Mutations at the interface of a nanobody with a DUF6922 domain-containing protein

The target is a DUF6922 domain-containing protein from Sporomusaceae.

Target sequence: MAQARLPERMKRLFWDVDFASVNCHLHRDFIVERVLNMGDMEDLAWLWRTFTAAEICQVVRTSRRLTKKTARCWQAFFGLAEEEMACFGRYSTQIDGIY

Starting nanobody, numbered sequentially along the chain: QVQLQESGGGLVQPGGSLRLSCAASGDVFSIANMGWYRQSPGKQRELVATINSNGRASHVYSVKGRFTISRENAKNAWYLQMNSLKPEDTGVYYCHAVYTFILQSWGQGTQVTVSS

Structure prediction before any mutation:
Amino acid sequence: MAQARLPERMKRLFWDVDFASVNCHLHRDFIVERVLNMGDMEDLAWLWRTFTAAEICQVVRTSRRLTKKTARCWQAFFGLAEEEMACFGRYSTQIDGIY
Amino acid sequence: QVQLQESGGGLVQPGGSLRLSCAASGDVFSIANMGWYRQSPGKQRELVATINSNGRASHVYSVKGRFTISRENAKNAWYLQMNSLKPEDTGVYYCHAVYTFILQSWGQGTQVTVSS
């Protein structure tokens, strides 16, 4: 898998870092969190084409950085219990990793 | 809209194999991600494996070396090859698609039972 750089239009979502250094392989969780919290529909479409549903779901379960509104939206989308989600202040149960 | 139909479930002995199939129809070009989920009695539905439109696949570690998701673009079909089945793999397996405008569709499910 070659380096997957973000589309230039997404620079607006990463104002607080060096955008050129953001890499889909190295910074998956950060990218997913930012797009889920702040992205428009085009950004979301890109996200789902770029990562697997398993990778996105894993970020939804483990992130403490999703807004409450965003977390509730994706909880409903994936059918997740609150105890499976770190964002609701609960201890994560053992989460099966992905490969 | 995308419609999904699973097949290939059944009763199998521990150590056996099954191949689940998911046929998609409707607006299939809009599908960005496909996956297999399973639900055991008394438990929450859990993700098993997913594959995106670029062919990138992810599997949960609990099925490492035993299950493989794949796609057959020409038939708009996705598969879950399940080898070395264990009783804990028993459950209803659902096909799942994510497509245009972050919409999703679920199949009706196919029962997999691994028992002596």

All structures and outcomes described here are computed with a structural model, and although plausible, none has been verified by measurement.

The first design combines Ser53→Pro and Arg56→Lys in CDR2 with Ile102→Arg in CDR3, and gives a large predicted loss against the starting nanobody, which remains the parent sequence. No reliable binding mode emerges. In the parent, Ser53 only grazes target Arg49, Arg56 forms a salt bridge with target Glu55, and Ile102 rests against target Leu44, Trp48, Trp74 and Phe77. A charge on that hydrophobic patch is a plausible cause, but the three mutations cannot be separated.

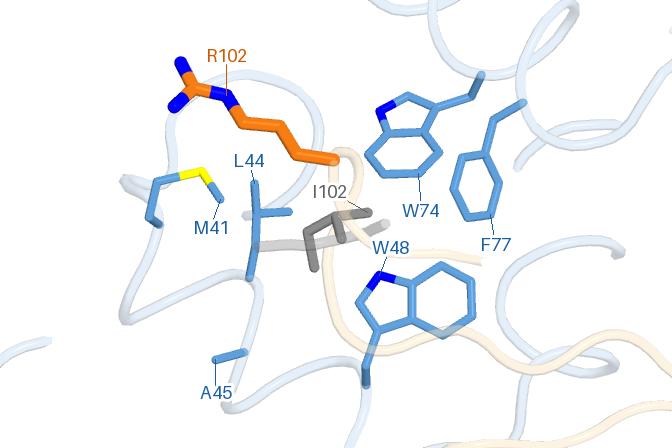
Ile102→Arg overlaid on the parent's pose near target Leu44, Trp48, Trp74 and Phe77, with the old side chain gray, the new one orange and target residues blue. Only one of the repeated predictions is pictured each time, with dashes for its possible hydrogen bonds; the description keeps to bonds found in a majority of the models.

Gln104→Arg, in CDR3, is inferior by the score and is set aside. Like glutamine, arginine lies against target Phe77 and hydrogen bonds to its backbone. The difference appears nearby, where binder Ile102 loses target Leu44, Trp48 and Trp74, while binder Phe101 picks up Leu44 and Trp74. The longer side chain may shift the loop into a poorer fit.

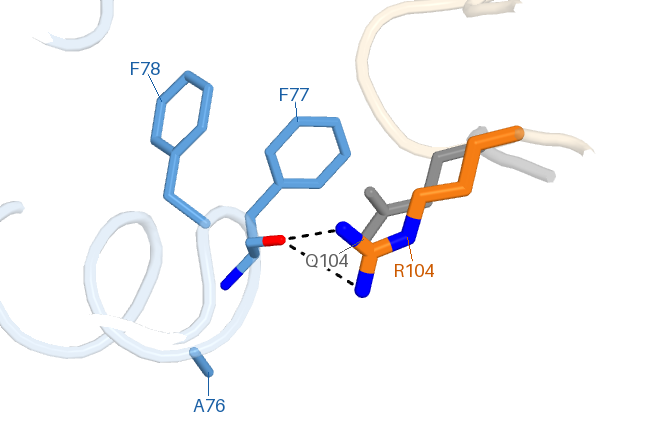
Gln104→Arg beside target Ala76, Phe77 and Phe78.

With Asn33→Ile in CDR1, the nanobody is predicted to bind far more weakly, and its placement becomes uncertain. In the parent, Asn33 hydrogen bonds to the backbone of target Trp48, Phe51 and Ala53. Isoleucine is similar in size but has no polar side-chain atoms, so it probably leaves these backbone groups covered without a partner. Asparagine stays.

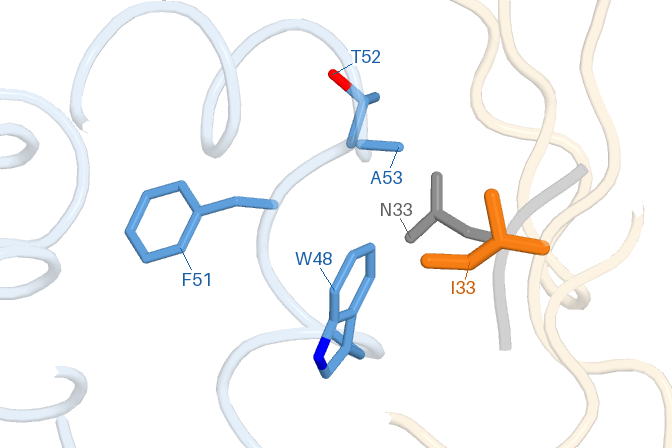
Asn33→Ile among target Trp48, Phe51, Thr52 and Ala53.

Gln104→Asn brings a predicted loss. Shorter by one methylene, asparagine still touches target Phe77 but no longer bonds to its backbone. Binder Phe101 again moves onto target Leu44 and Trp74, while binder Ile102 leaves Leu44, and CDR1 and CDR2 also give up contacts. Since both a longer and a shorter residue disturb the loop, the retained glutamine seems to have the appropriate reach.

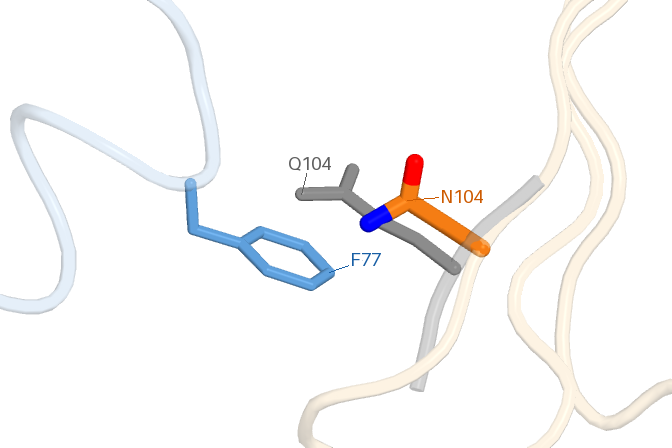
Gln104→Asn next to target Phe77.

Tyr99→Gly, in the binder's CDR3, leaves the score essentially unchanged. Neither residue makes a persistent contact with the target, which suggests that the ring contributes little to the interface. With nothing gained, the parent keeps its tyrosine.

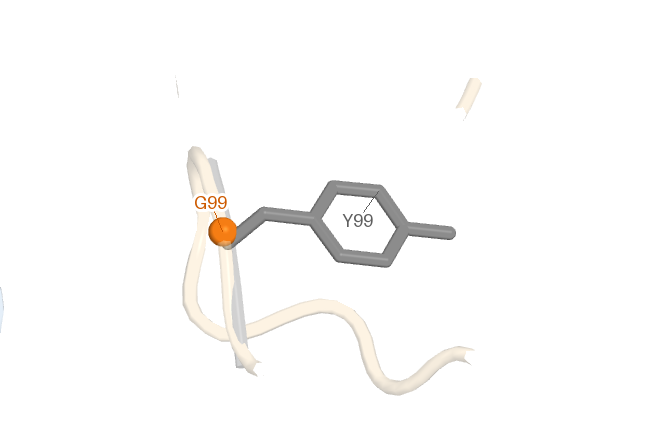
Binder Tyr99→Gly, with no target residue close enough to be drawn.

Asn52→Ser, Arg56→Ser and Ala57→Thr, all in CDR2, together yield a predicted gain, and this design becomes the parent sequence. Asn52 had hydrogen bonded to the backbone of target Arg49 and Thr50, whereas the smaller serine rests against target Thr52. Ser56 gives up the salt bridge to target Glu55, position 57 remains peripheral, and binder Ala32 now reaches target Arg49. A less bulky loop may seat more comfortably, although the contacts do not clearly explain the gain, and no single mutation can be credited.

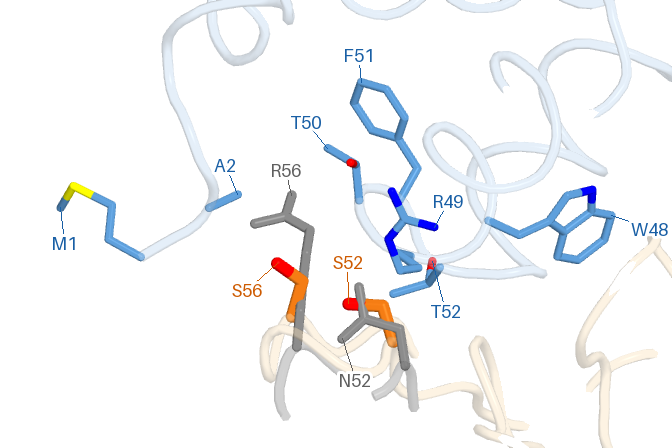
Asn52→Ser and Arg56→Ser near target Trp48, Arg49, Thr50, Phe51 and Thr52.

Asn54→Gly in CDR2, with Thr100→Leu and Ile102→Met in CDR3, scores about the same as the parent and is not adopted. Position 54 exchanges its contacts with target Thr50 for a bond between its own backbone and that of target Arg49, and binder Ser52 and Ser56 gain hydrogen bonds to the target backbone. Position 100 has no lasting contact in either form. Met102 keeps only target Trp74 of the hydrophobic patch that isoleucine covered. New polar contacts may offset lost packing, or the individual effects may simply be small.

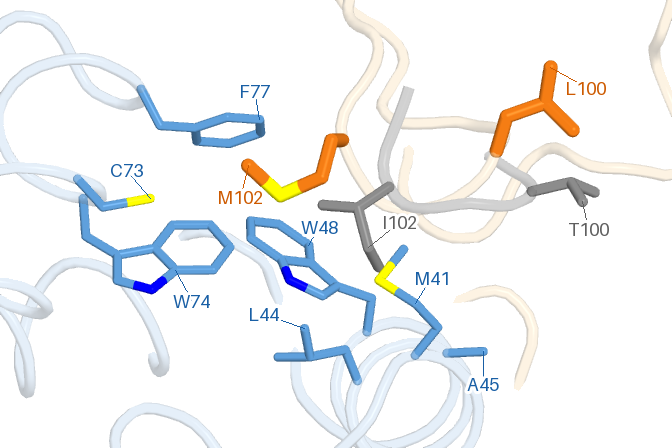
Ile102→Met and Thr100→Leu near target Met41, Leu44, Trp48, Trp74 and Phe77.

Ala32→Leu, in CDR1, is superior by the score and is carried forward. Leucine keeps alanine's contacts with target Trp48 and Arg49 and extends to Ala45, a turn earlier along the helix. The gain plausibly comes from covering more of this helical face with a nonpolar side chain. Binder Ser52 also trades its contact with target Thr52 for a hydrogen bond to the backbone of target Arg49.

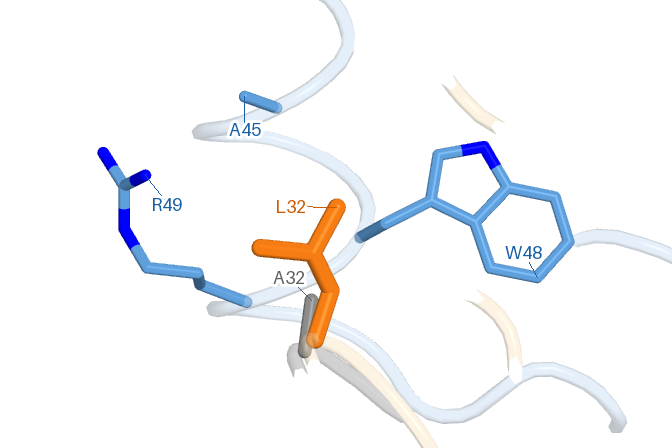
Ala32→Leu against target Ala45, Trp48 and Arg49.

Leu32→Ile produces a large predicted loss, so leucine is kept. Isoleucine still meets target Trp48 and Arg49 but falls short of Ala45. That alone hardly accounts for the size of the effect, since alanine also lacked this contact. Isoleucine branches at the β-carbon, and bulk so near the backbone may fit poorly here, making shape as important as hydrophobicity.

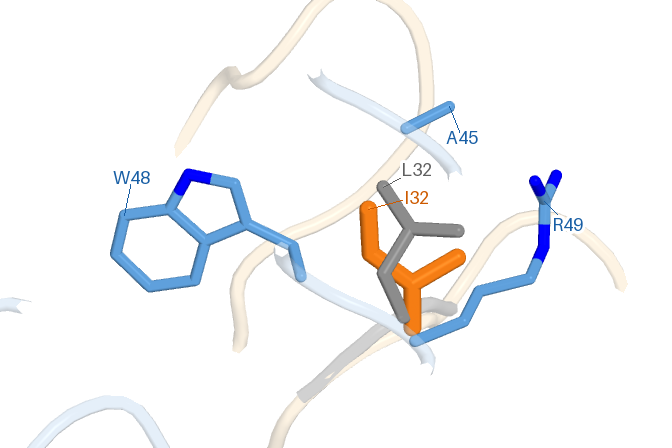
Leu32→Ile against target Ala45, Trp48 and Arg49.

The design carrying Ser52→Asp is far inferior by the score, and no dependable complex is obtained. In the parent, serine hydrogen bonds to the backbone of target Arg49. Size is unlikely to be the whole reason, because the similarly sized asparagine was accommodated in the starting nanobody. More probably, a carboxylate that cannot donate a hydrogen bond is repelled by the target's backbone carbonyls.

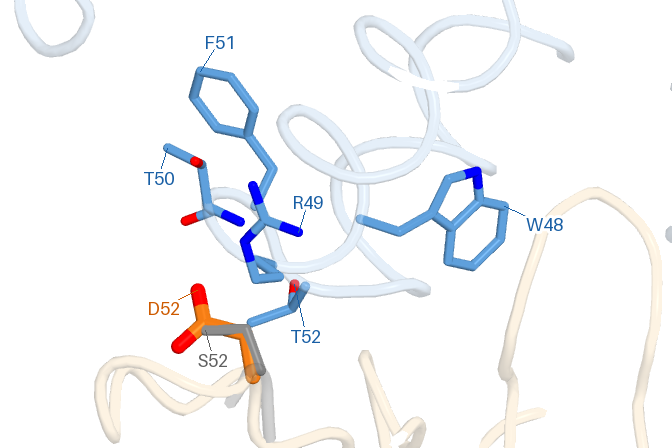
Ser52→Asp overlaid on the parent's pose near target Arg49, Thr50, Phe51 and Thr52.

Ile51→Asp and Ser58→Thr in CDR2, combined with Val98→Leu in CDR3, are predicted to weaken binding greatly, leaving the nanobody without a well-defined position. In the parent, Ile51 only skims target Thr52, Ser58 hydrogen bonds to that threonine, and Val98 sits against target Trp48 and Phe77. Aspartate could unsettle the nanobody's fold, since this isoleucine usually points inward, or either larger residue could crowd the interface. The cause is unresolved, and all three are discarded.

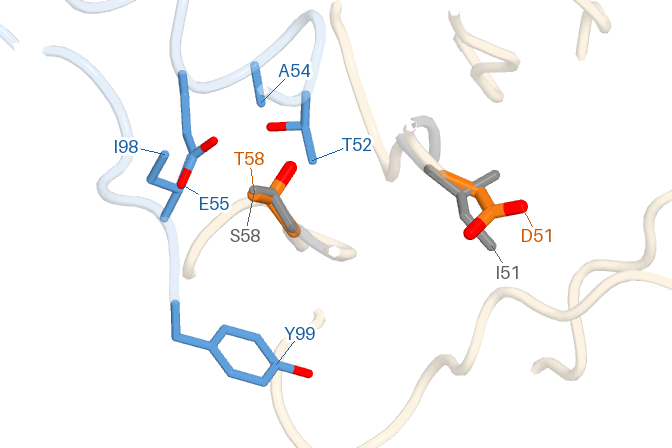
Ser58→Thr and Ile51→Asp overlaid on the parent's pose near target Thr52, Ala54 and Glu55.

A large predicted loss follows Ser58→Phe. The ring touches target Thr52 and Ala54 but cannot replace serine's hydrogen bond to Thr52, and binder Thr50 loses its bond to the backbone of target Ala54. The bulky residue thus appears to disrupt its neighbour's polar contact as well as its own.

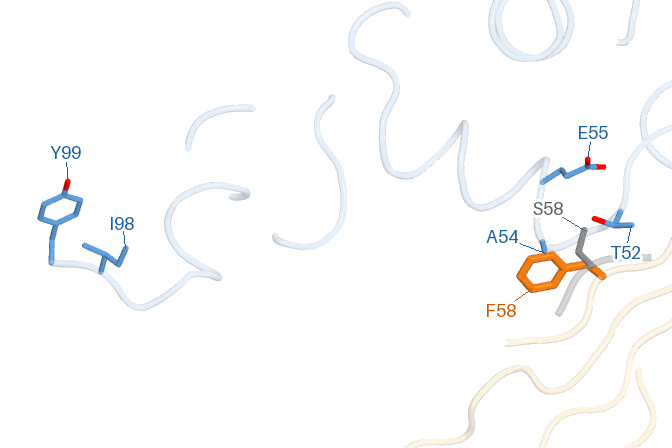
Ser58→Phe near target Thr52, Ala54 and Glu55.

Ser52→Gln is predicted to bind much more weakly than the parent, with no trustworthy arrangement of the two proteins. Glutamine can donate hydrogen bonds, so in principle it could replace serine's bond to the backbone of target Arg49. It is longer than either serine or asparagine, however, and probably overshoots the available space.

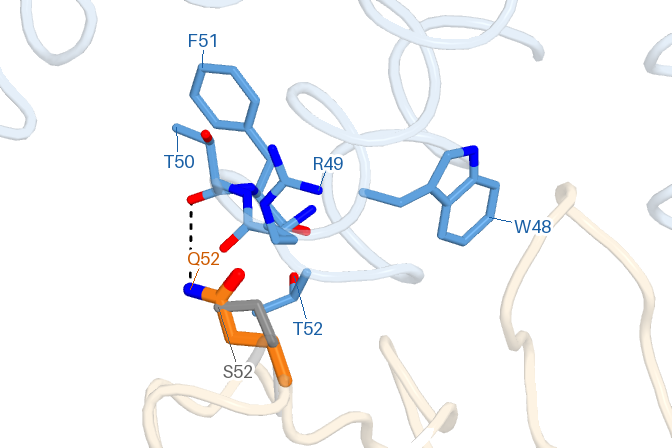
Ser52→Gln near target Trp48, Arg49, Thr50, Phe51 and Thr52.

Ser52→Met likewise proves far inferior by the score. Methionine lies against target Thr50, Phe51 and Thr52, but the bond to the backbone of target Arg49 is gone. Binder Asn54 also loses its hydrogen bonds to target Arg49 and Thr50, and binder Leu32 withdraws from target Ala45. The long side chain seems to wedge the loops away from the helix, at a cost its own packing does not repay.

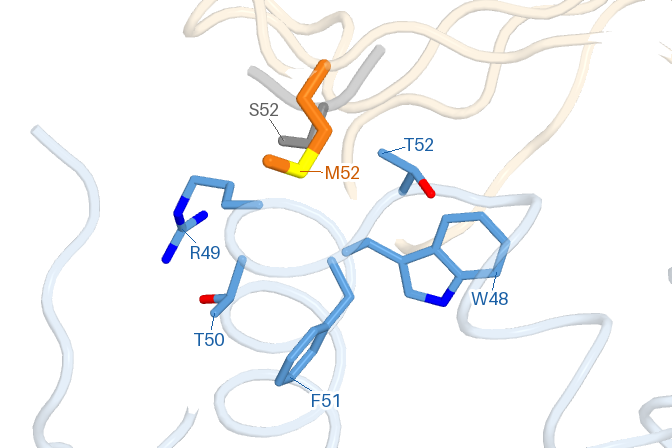
Ser52→Met near target Arg49, Thr50, Phe51 and Thr52.

With Ser56→Arg, the nanobody is predicted to bind more tightly, and the design becomes the parent sequence. Serine made only glancing contact with target Thr50 and Thr52. Arginine is long enough to lie along target Phe51 and restore the salt bridge with target Glu55. This reversion suggests that the earlier triple CDR2 mutant gained in spite of losing arginine, through Ser52, Thr57 or both.

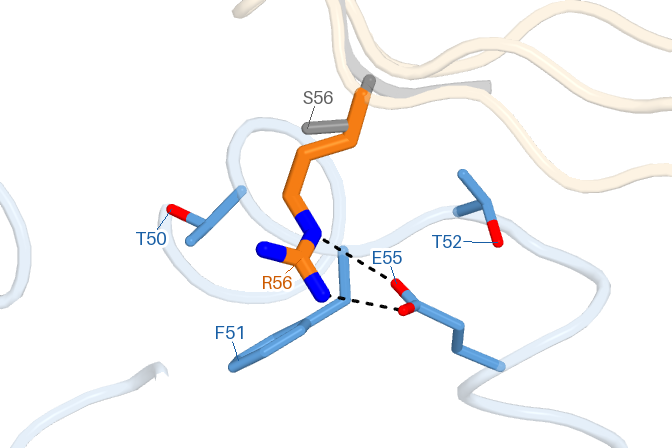
Ser56→Arg near target Thr50, Phe51, Thr52 and Glu55.

Ser58→Val results in a predicted loss and is dropped. Valine touches more of the target than serine does, reaching Thr52, Ala54, Glu55 and Ile98, but it has no hydroxyl with which to bond to Thr52. As with phenylalanine, binder Thr50 loses its bond to the backbone of target Ala54, and here it also leaves target Ala53. These hydrogen bonds appear to be worth more than the added packing.

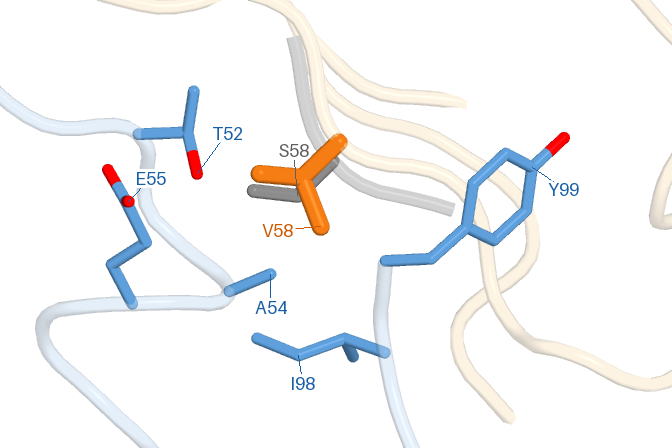
Ser58→Val near target Thr52, Ala54, Glu55 and Ile98.

Phe101→Tyr, in CDR3, is inferior by the score. Phenylalanine only brushes target Met41 in the parent, whereas tyrosine settles against Met41 and Ala45. At the same time, binder Ile102 loses target Trp48 and Phe77. As in the designs at position 104, closer engagement by residue 101 seems to come at the expense of a better-placed Ile102. Phenylalanine is retained.

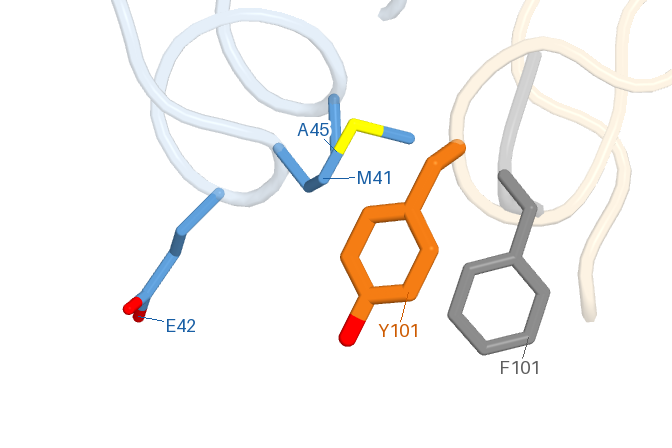
Phe101→Tyr beside target Met41, Glu42 and Ala45.

Ser53→Pro, Asn54→Leu and Ile102→Arg together give a large predicted loss, and the binding mode cannot be assigned with confidence. Leucine cannot reproduce the side-chain hydrogen bond from Asn54 to the backbone of target Thr50, proline constrains CDR2, and arginine brings a charge to target Leu44, Trp48, Trp74 and Phe77. The proline and arginine were also present in the first design, so both are suspect, but neither has been tested alone.

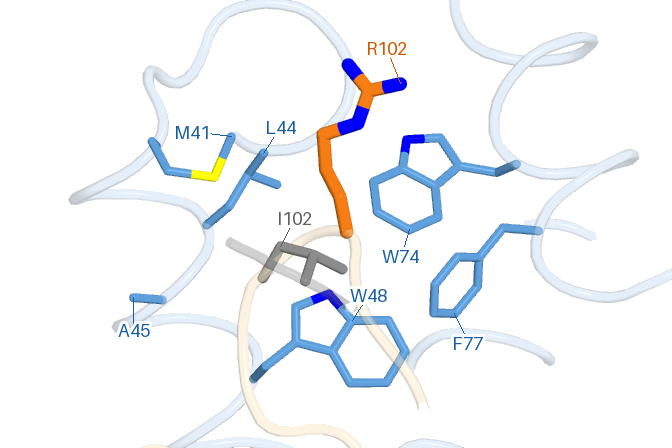
Ile102→Arg overlaid on the parent's pose near target Leu44, Trp48, Trp74 and Phe77.

For Ser52→Tyr, the prediction is much weaker binding, again without a credible complex. The parent's serine bonds to the backbone of target Arg49 and touches target Phe51. Tyrosine also has a hydroxyl, but carries it at the far end of a rigid ring that is probably too large for the site, in keeping with the results for glutamine and methionine.

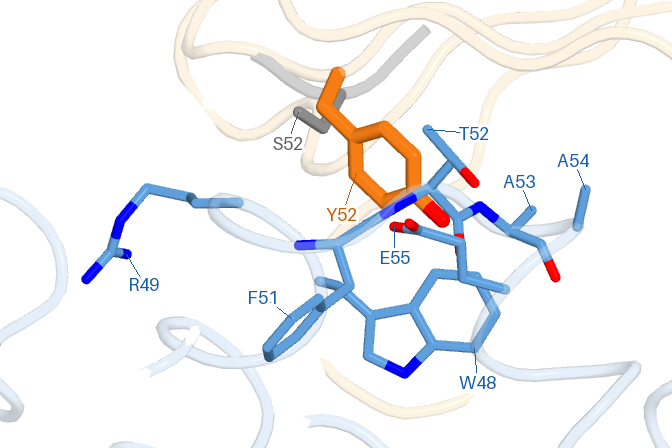
Ser52→Tyr overlaid on the parent's pose near target Trp48, Arg49, Phe51 and Thr52.

The best design overall is therefore the one obtained with Ser56→Arg. It differs from the starting nanobody by Ala32→Leu, Asn52→Ser and Ala57→Thr, is far superior to it by the score, and has a confidently predicted interface.

Final sequence: QVQLQESGGGLVQPGGSLRLSCAASGDVFSILNMGWYRQSPGKQRELVATISSNGRTSHVYSVKGRFTISRENAKNAWYLQMNSLKPEDTGVYYCHAVYTFILQSWGQGTQVTVSS

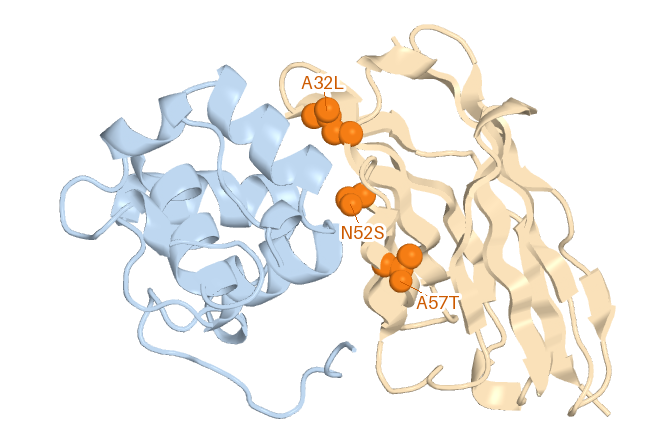
The final complex, with the target pale blue, the nanobody pale orange and the side chains that differ from the start as orange spheres.

The predictions favor a binder that meets the target segment from Trp48 to Ala54 with compact hydrogen-bonding side chains. Binder Asn33, Thr50, Ser52 and Asn54 all engage its backbone, and Ser58 bonds to target Thr52. Position 52 is best served by a small, neutral donor, while positions 33 and 58 fare poorly with the nonpolar residues tried. At the edge of this network, Arg56 supplies the length and positive charge needed to reach target Glu55.

On the neighbouring hydrophobic surface, the predictions favor aliphatic residues of suitable shape: leucine at binder position 32 against target Ala45, Trp48 and Arg49, and Val98 and Ile102 against the patch around target Trp48 and Phe77, with Gln104 bonding to the Phe77 backbone. Binder His59, Tyr61, Ser62 and Lys64 also hold the target's terminal loop from Asp96 to Tyr99, although they were never varied. Binder positions 99 and 100 appear to contribute little directly.

The changes to avoid are bulk or negative charge at binder position 52, β-branching at 32, loss of the polar groups at 33 and 58, and substitutions at 101 or 104 that displace Ile102. Proline at 53 and arginine at 102 are doubtful, on evidence from combined mutations only. Additional contacts tend to be predicted as gains only when the existing hydrogen bonds and packing survive around them.